Mutating a nanobody against V-set and immunoglobulin domain-containing protein 10

Our target was the Ig-like C2-type domain of human V-set and immunoglobulin domain-containing protein 10: PSLLSEPMKTCFTGGNVTLTCQVSGAYPPAKILWLRNLTQPEVIIQPSSRHLITQDGQNSTLTIHNCSQDLDEGYYICRADSPVGVREMEIWLS

The starting nanobody, numbered sequentially rather than by an antibody scheme, was: QVQLVESGGGLVQPGRSLRLSCAASGYDLDNVKRAWYRQAPGKQRELVASIRRLAGANYADSVKGRFTISRDNGKNTVYLQMNSLKPEDTAVYYCNVDDTEYWGQGTQVTVSS

Structure prediction before any mutation:
Amino acid sequence: PSLLSEPMKTCFTGGNVTLTCQVSGAYPPAKILWLRNLTQPEVIIQPSSRHLITQDGQNSTLTIHNCSQDLDEGYYICRADSPVGVREMEIWLS
Amino acid sequence: QVQLVESGGGLVQPGRSLRLSCAASGYDLDNVKRAWYRQAPGKQRELVASIRRLAGANYADSVKGRFTISRDNGKNTVYLQMNSLKPEDTAVYYCNVDDTEYWGQGTQVTVSS
Repeated sequence: PSLLSEPMKTCFTGGNVTLTCQVSGAYPPAKILWLRNLTQPEVIIQPSSRHLITQDGQNSTLTIHNCSQDLDEGYYICRADSPVGVREMEIWLS
Repeated sequence: QVQLVESGGGLVQPGRSLRLSCAASGYDLDNVKRAWYRQAPGKQRELVASIRRLAGANYADSVKGRFTISRDNGKNTVYLQMNSLKPEDTAVYYCNVDDTEYWGQGTQVTVSS
């Protein structure tokens, strides 16, 4: 499968931002996960009051509410996991 | 299936260097995390270093400044340059893709006078 996402997004303090990850050529359909690159091992982002995660078919979004540089700046990973392989994209949020 | 082949291990004196290689096949690995782990006898396997294409490298505190992970952009190969080796670096070194269950047979590194 292939992943398509914007490589960089900007969120202003106090605002909201949506990261988008689209899988194409998935065969069979892929499971989409979001990870935060702050620690090792990297942590799968769970839905919360500040993190809204949706998936519609092969499109997933991560919406981050009330952005702040101290909490939210950095790389986020979109992972498409399928029986035939794993694909990832790295998205920079500033 | 993913196949991982580690190489480059050996017996060396403290203070010397080794360079480990990990060749991978069976996946398109362009954007996935690659990592080196190690396991000494009687101990749990521990992360040594990892690298992502854009986010860069991370290192265990015990190897920072001495080890460098790198990747070969065209070859599905990652390397671990190990400088200033110490006896406590003695272990079997394994490479891994994206924290999956796929592991190679490992390569032995022994640091001893």

Every structure and effect you will meet here was predicted by a model, and none was verified by measurement.

In the first trial, the R53K/N58R substitution was predicted to be roughly neutral for affinity. In the binder's CDR2, Lys53 kept the hydrogen bond to target Glu90, which came from its backbone. Arg58 lay against target Gln40, as asparagine had, and added hydrogen bonding to target Asn37. That extra reach brought no evident benefit, so the starting design remained our template, the best design so far.

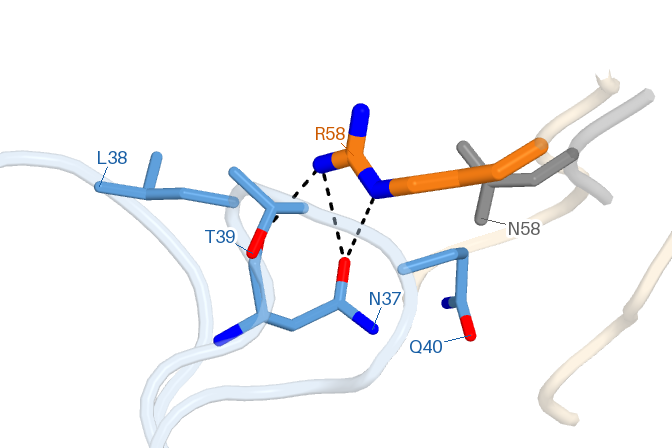
N58R near target Asn37 and Gln40, with the old side chain gray, the new one orange and target residues blue. Each close-up shows one of several predicted models, with close polar atoms joined by dashes; the text counts only contacts that most of the models share.

In our computational screen, N31F/K33T/S50N was predicted to weaken binding greatly. Binder Asn31 and Ser50 had only grazed the target, while Lys33 had hydrogen-bonded to target Gln40. Threonine may have been too short for that bond, but the variant could not be placed reliably, so the cause stayed open.

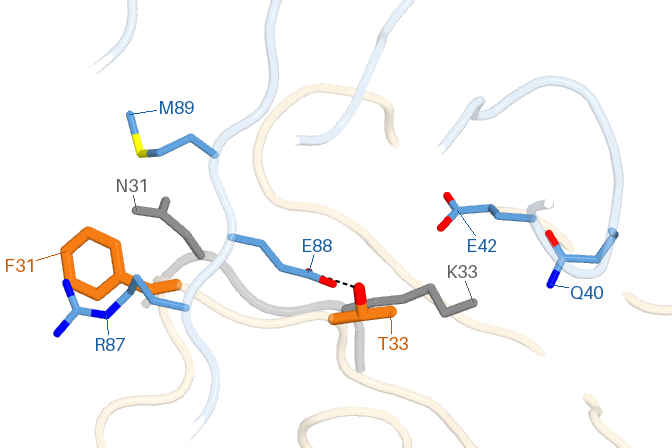
N31F and K33T near target Gln40, Glu88 and Met89.

According to the prediction, the D98A/E101D variant bound better than the template. In CDR3, Asp98 had formed a salt bridge with target Arg79, but also sat near the negative target Glu88. Alanine removed that charge and bonded to Arg79 through its backbone. Binder Tyr27 and Lys33 gained hydrogen bonds to target Val86 and Glu88, respectively, though binder Asp28 lost hold of target Arg87. Relief of repulsion was a plausible explanation, since binder position 101 made no lasting contact, but neither mutation was tested alone. Both were carried forward.

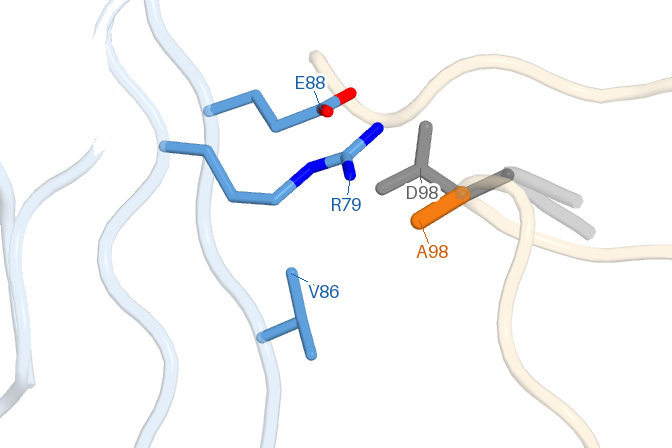
D98A near target Arg79, Val86 and Glu88.

The R52K/N58L substitution sharply reduced predicted affinity and left no trustworthy pose. Binder Arg52 had formed salt bridges with target Glu42 and Glu88 while resting on Ile77 and Glu90. Lysine kept the charge, but perhaps could not span those acids as arginine's broad guanidinium group had. Leu58 also replaced a polar side chain beside target Gln40.

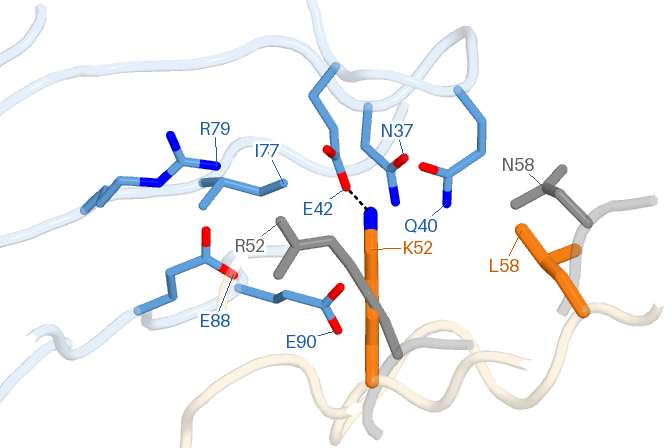
R52K and N58L near target Gln40, Glu42, Ile77 and Glu88.

In the screen, Y27V/R52K/D99R was predicted to weaken binding severely, with no dependable complex to inspect. Besides losing Arg52, the binder gave up an aromatic ring lying on target Gly85 and Val86, and acquired a positive charge near target Arg79. Any of these could have contributed.

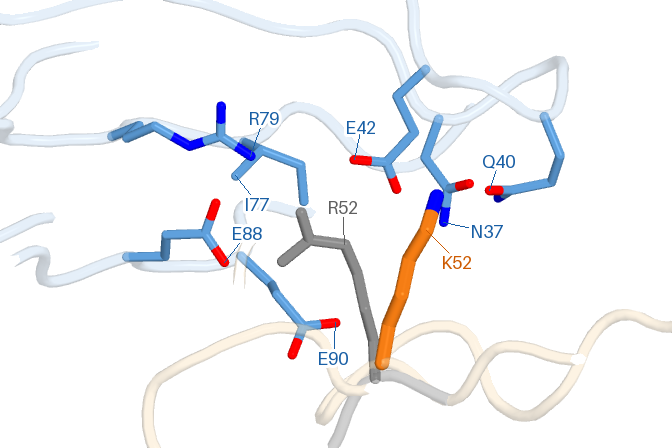
R52K near target Glu42, Arg79 and Glu88.

By our prediction, the N31S/L54F/A55N variant bound far worse than the template. Binder Ser31 gained a hydrogen bond to the backbone of target Glu88, and Asn55 preserved alanine's contacts. Phe54 stayed on target Glu90 but lost leucine's packing against target Tyr75. The ring may have fitted poorly, although the contacts hardly explained so large a drop.

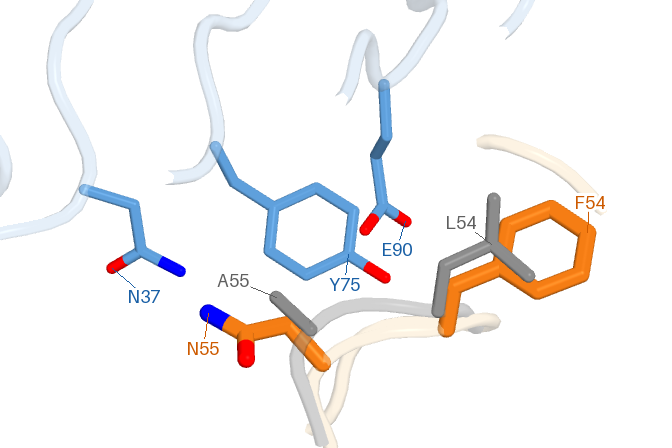
L54F and A55N near target Asn37, Tyr75 and Glu90.

The R52W/L54R substitution greatly lowered modelled affinity, and the binder's position became uncertain. Tryptophan could not replace the salt bridges to target Glu42 and Glu88, while Arg54 put a charge where leucine had met target Tyr75. Either mismatch might have been enough.

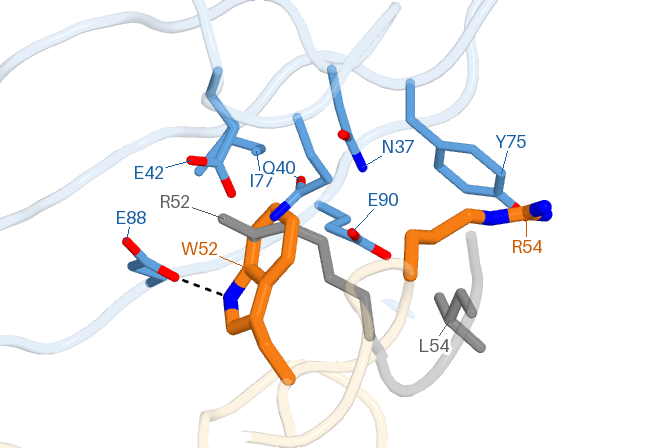
R52W and L54R near target Glu42, Tyr75, Glu88 and Glu90.

In our screen, K33R/D99L was predicted to strengthen binding. Binder Arg33 kept lysine's hydrogen bonds to target Gln40 and Glu88. Leu99 settled against target Glu42, whereas aspartate had only brushed Arg79, and removing an acid near Glu42 may have helped. Notice also that binder Asp28 now paired backbone to backbone with target Val84 and Val86, while binder Tyr27 traded its bond to Val86 for packing on Val84. This variant became the template.

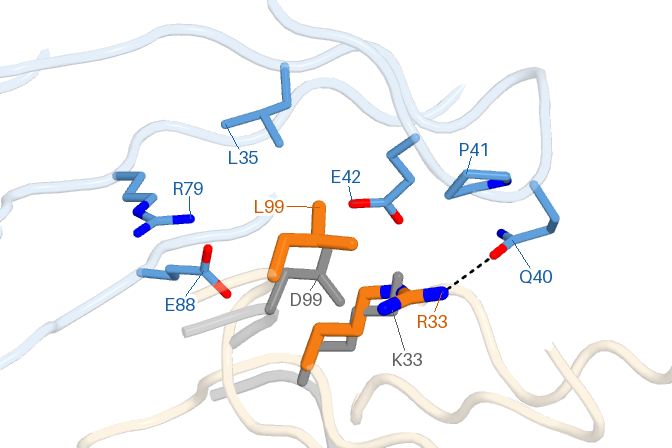
K33R and D99L near target Gln40, Glu42, Arg79 and Glu88.

According to the model, the Y27W/D30Y/R53N variant bound better than that template. The larger ring of binder Trp27 covered target Val86 as well as Val84 and Gly85. Binder Tyr30 gave up aspartate's salt bridge to target Arg87, yet still leaned on that residue and kept the backbone pairing with Val86 and Glu88. Asn53 retained its backbone bond to target Glu90, while binder Val32 lost contact with target Arg87. Broader hydrophobic coverage may have mattered, though no mutation was isolated. All three entered the template.

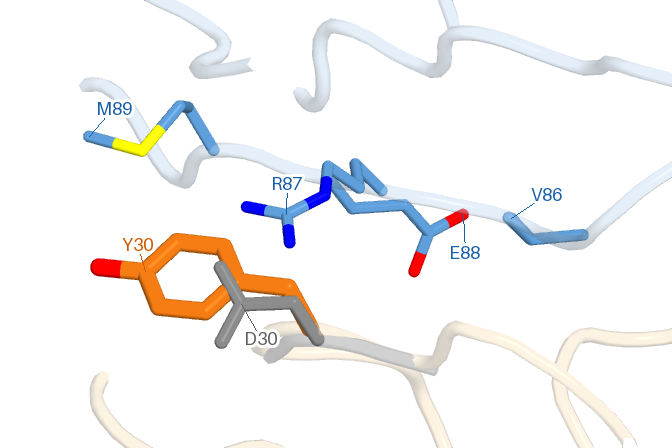
D30Y near target Val86, Arg87 and Glu88.

The D28N/Y30L/L99W substitution reduced predicted affinity. Binder Trp99 lay against target Pro41 and Glu42 and hydrogen-bonded to the latter, where leucine had by now been making only glancing contact. But Asn28 and Leu30 lost their backbone pairing with the target, and the salt bridge that Asp28 had regained with target Arg87 disappeared. Apparently the CDR3 gains could not pay for a loosened CDR1.

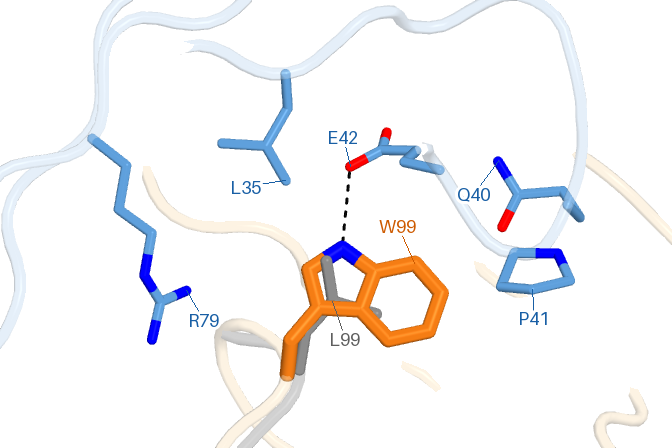
L99W near target Pro41 and Glu42.

In the computational screen, A55F/A98L was predicted to weaken binding substantially. Binder Leu98 kept the backbone bond to target Arg79 and shifted its packing from Val86 to Pro41 and Glu42. Phe55, however, lost both alanine's contact with target Tyr75 and its backbone bond to Glu90, suggesting that a bulky ring did not fit there. Binder Arg33 and Ser50 lost hydrogen bonds too.

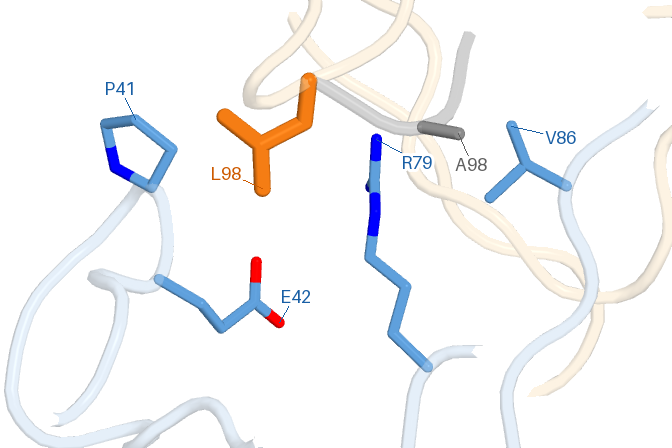
A98L near target Pro41, Glu42, Arg79 and Val86.

The prediction had the N31Y/N53L variant binding far worse than the template, without a credible pose. Binder Asn31 had hydrogen-bonded to the backbone of target Glu88, and tyrosine may have been too large for that spot. Binder position 53 had bonded to target Glu90 through its backbone with several side chains, making it a less obvious suspect.

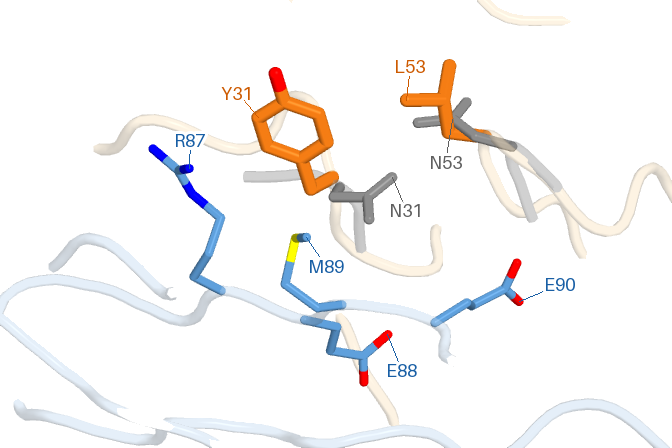
N31Y and N53L near target Glu88, Met89 and Glu90.

The W27T/N31H/N58Q substitution cut computed affinity steeply. The small Thr27 scarcely reached target Val84, His31 lost the bond to target Glu88, and binder Asp28 and Tyr30 lost backbone pairing around target Val86. Gln58 added a hydrogen bond to target Asn37, which evidently could not compensate. The tryptophan may have helped hold the whole loop in place.

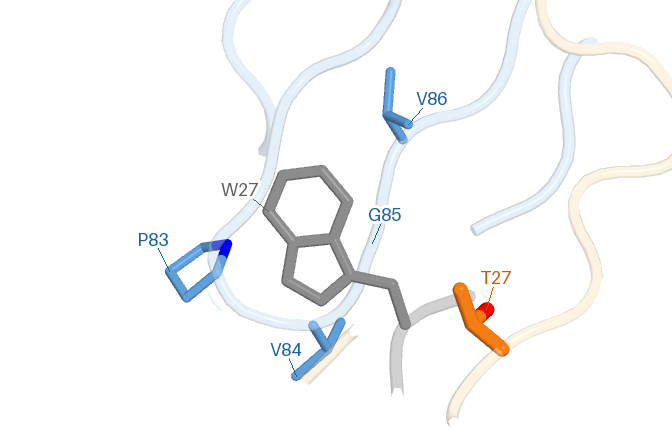
W27T near target Val84, Gly85 and Val86.

In our screen, N31Y/A98D/L99S was predicted to weaken binding drastically, and no reliable arrangement emerged. Tyrosine again replaced the binder's compact Asn31, Asp98 restored a negative charge near target Glu88, and Ser99 removed a lightly engaged leucine. Crowding and repulsion were both plausible, but could not be separated.

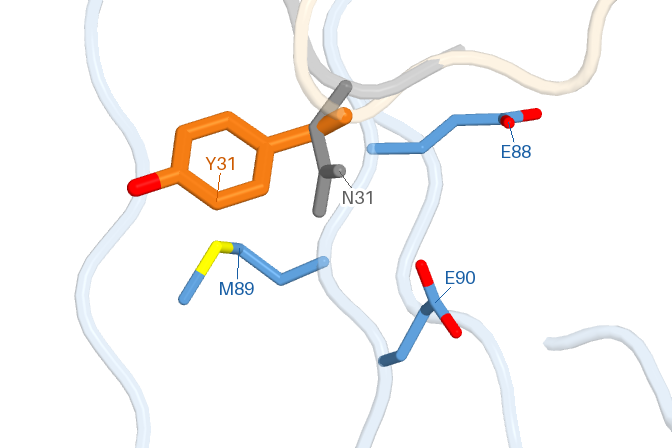
N31Y near target Glu88, Met89 and Glu90.

As modelled, the V32F/L99V variant bound much worse than the template and had no well-defined position. Binder Val32 had nestled against target Val86 and Glu88, whereas Leu99 was peripheral. One reading was that phenylalanine pushed CDR1 off the target strand.

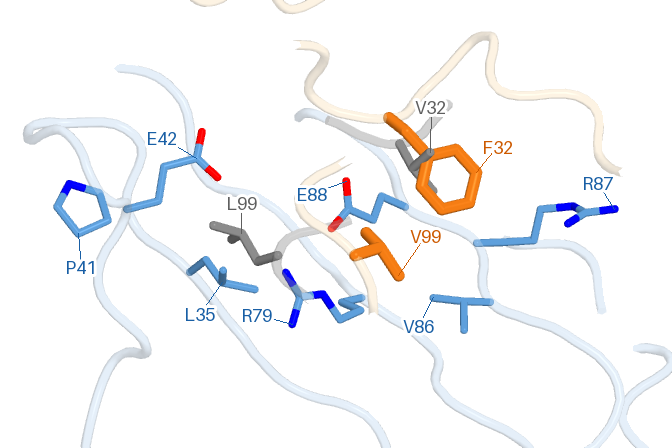
V32F and L99V near target Glu42, Val86 and Glu88.

The D28E/Y30P/A55S substitution strongly reduced expected affinity. Binder Glu28 kept its charge but lost the salt bridge to target Arg87 and its backbone pairing, and Pro30 no longer held steady contact. Proline has no backbone amide hydrogen to donate, which probably disrupted pairing with the target strand. New hydrogen bonds from binder Ser55 to target Asn37 and Glu90 did not rescue it.

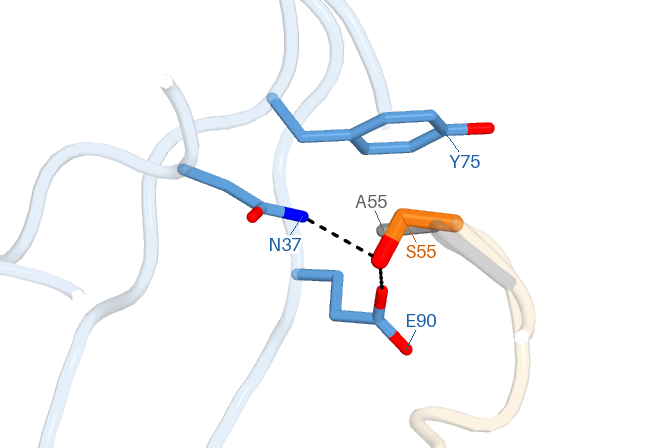
A55S near target Asn37, Tyr75 and Glu90.

In the screen, N31R/L54I/A55R was predicted to weaken binding greatly. Binder Arg31 exchanged the bond to target Glu88 for a salt bridge with Glu90. Meanwhile Ile54 and Arg55 came away from target Tyr75, and binder residues 53 through 55 all lost their backbone bonds to target Glu90. A salt bridge seemed a poor replacement for that cradle.

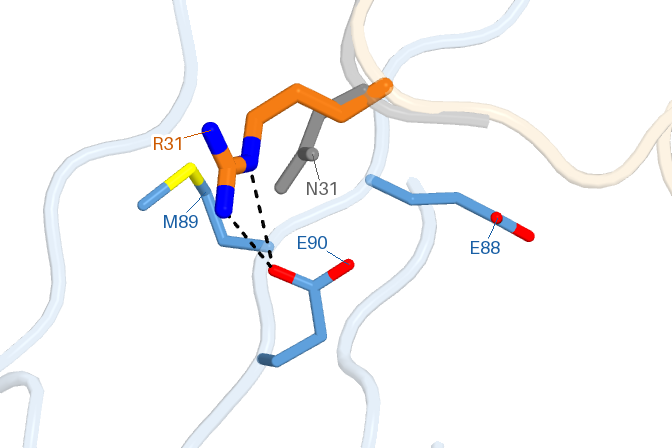
N31R near target Glu88, Met89 and Glu90.

According to the prediction, the D28N/S50D/N53I variant bound far worse than the template. Binder Asn28 reduced the salt bridge with target Arg87 to a hydrogen bond and lost its pairing with Val84. Ile53 kept its backbone bond, but binder positions 50 and 33 stopped hydrogen-bonding to target Gln40, and Asn31 released target Glu88. The damage appeared to be spread across the interface.

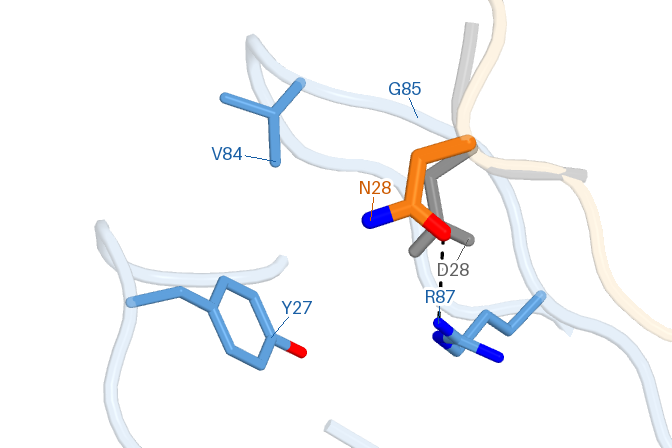
D28N near target Val84, Gly85 and Arg87.

The S50L/N53H/A55H substitution brought a large fall in predicted affinity, with no convincing pose. Leucine lacked the hydroxyl of binder Ser50, which had bonded to target Gln40, and the histidines may have crowded CDR2 beside target Tyr75 and Glu90. The template stayed as it was.

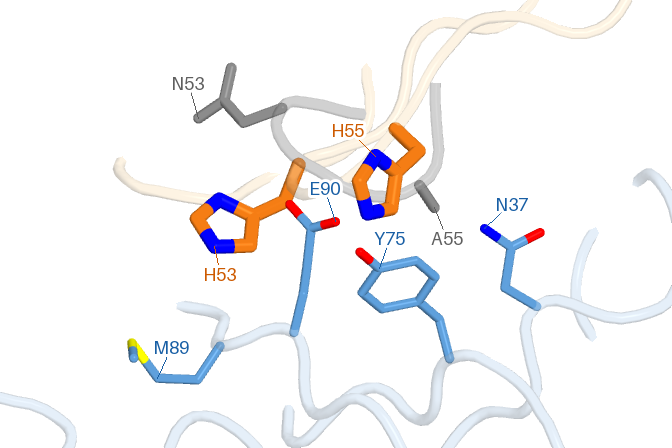
N53H and A55H near target Tyr75, Met89 and Glu90.

The best design therefore came from the ninth trial, carried Y27W/D30Y/K33R/R53N/D98A/D99L/E101D, and was predicted to bind far better than the start: QVQLVESGGGLVQPGRSLRLSCAASGWDLYNVRRAWYRQAPGKQRELVASIRNLAGANYADSVKGRFTISRDNGKNTVYLQMNSLKPEDTAVYYCNVALTDYWGQGTQVTVSS

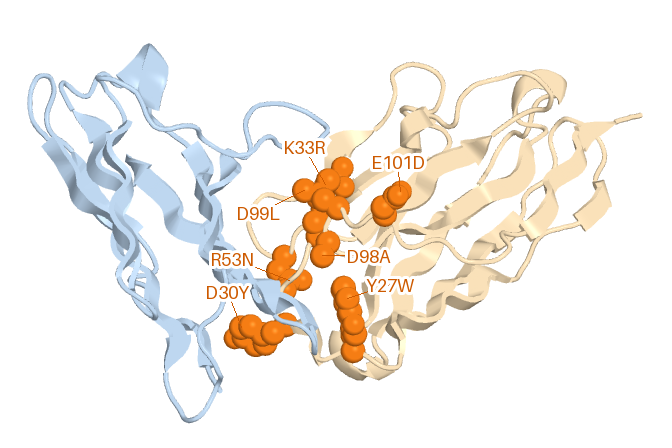
The final complex, with the target pale blue, the binder pale orange and side chains that differ from the start as orange spheres.

So what did this target want from a binder? The predictions favored a CDR1 whose backbone paired with target Val84, Val86 and Glu88. That went with a large aromatic at binder position 27, aspartate at 28 and tyrosine at 30 beside target Arg87, and compact Asn31 and Val32. Binder Arg33 and Ser50 supplied hydrogen bonds to target Gln40. In CDR2, the predictions favored Arg52 between target Glu42 and Glu88, followed by a backbone cradling target Glu90, with Leu54 and a small Ala55 against target Tyr75. In CDR3, they favored uncharged Ala98 and Leu99.

They argued against replacing binder Arg52, adding bulk at 31, 32 or 55, and placing proline at 30 or acids at 98 and 99, although these lessons were inferred from mutations made in groups. Above all, new side-chain contacts did not make up for lost backbone hydrogen bonds in CDR1 or CDR2 when those loops came loose in the models.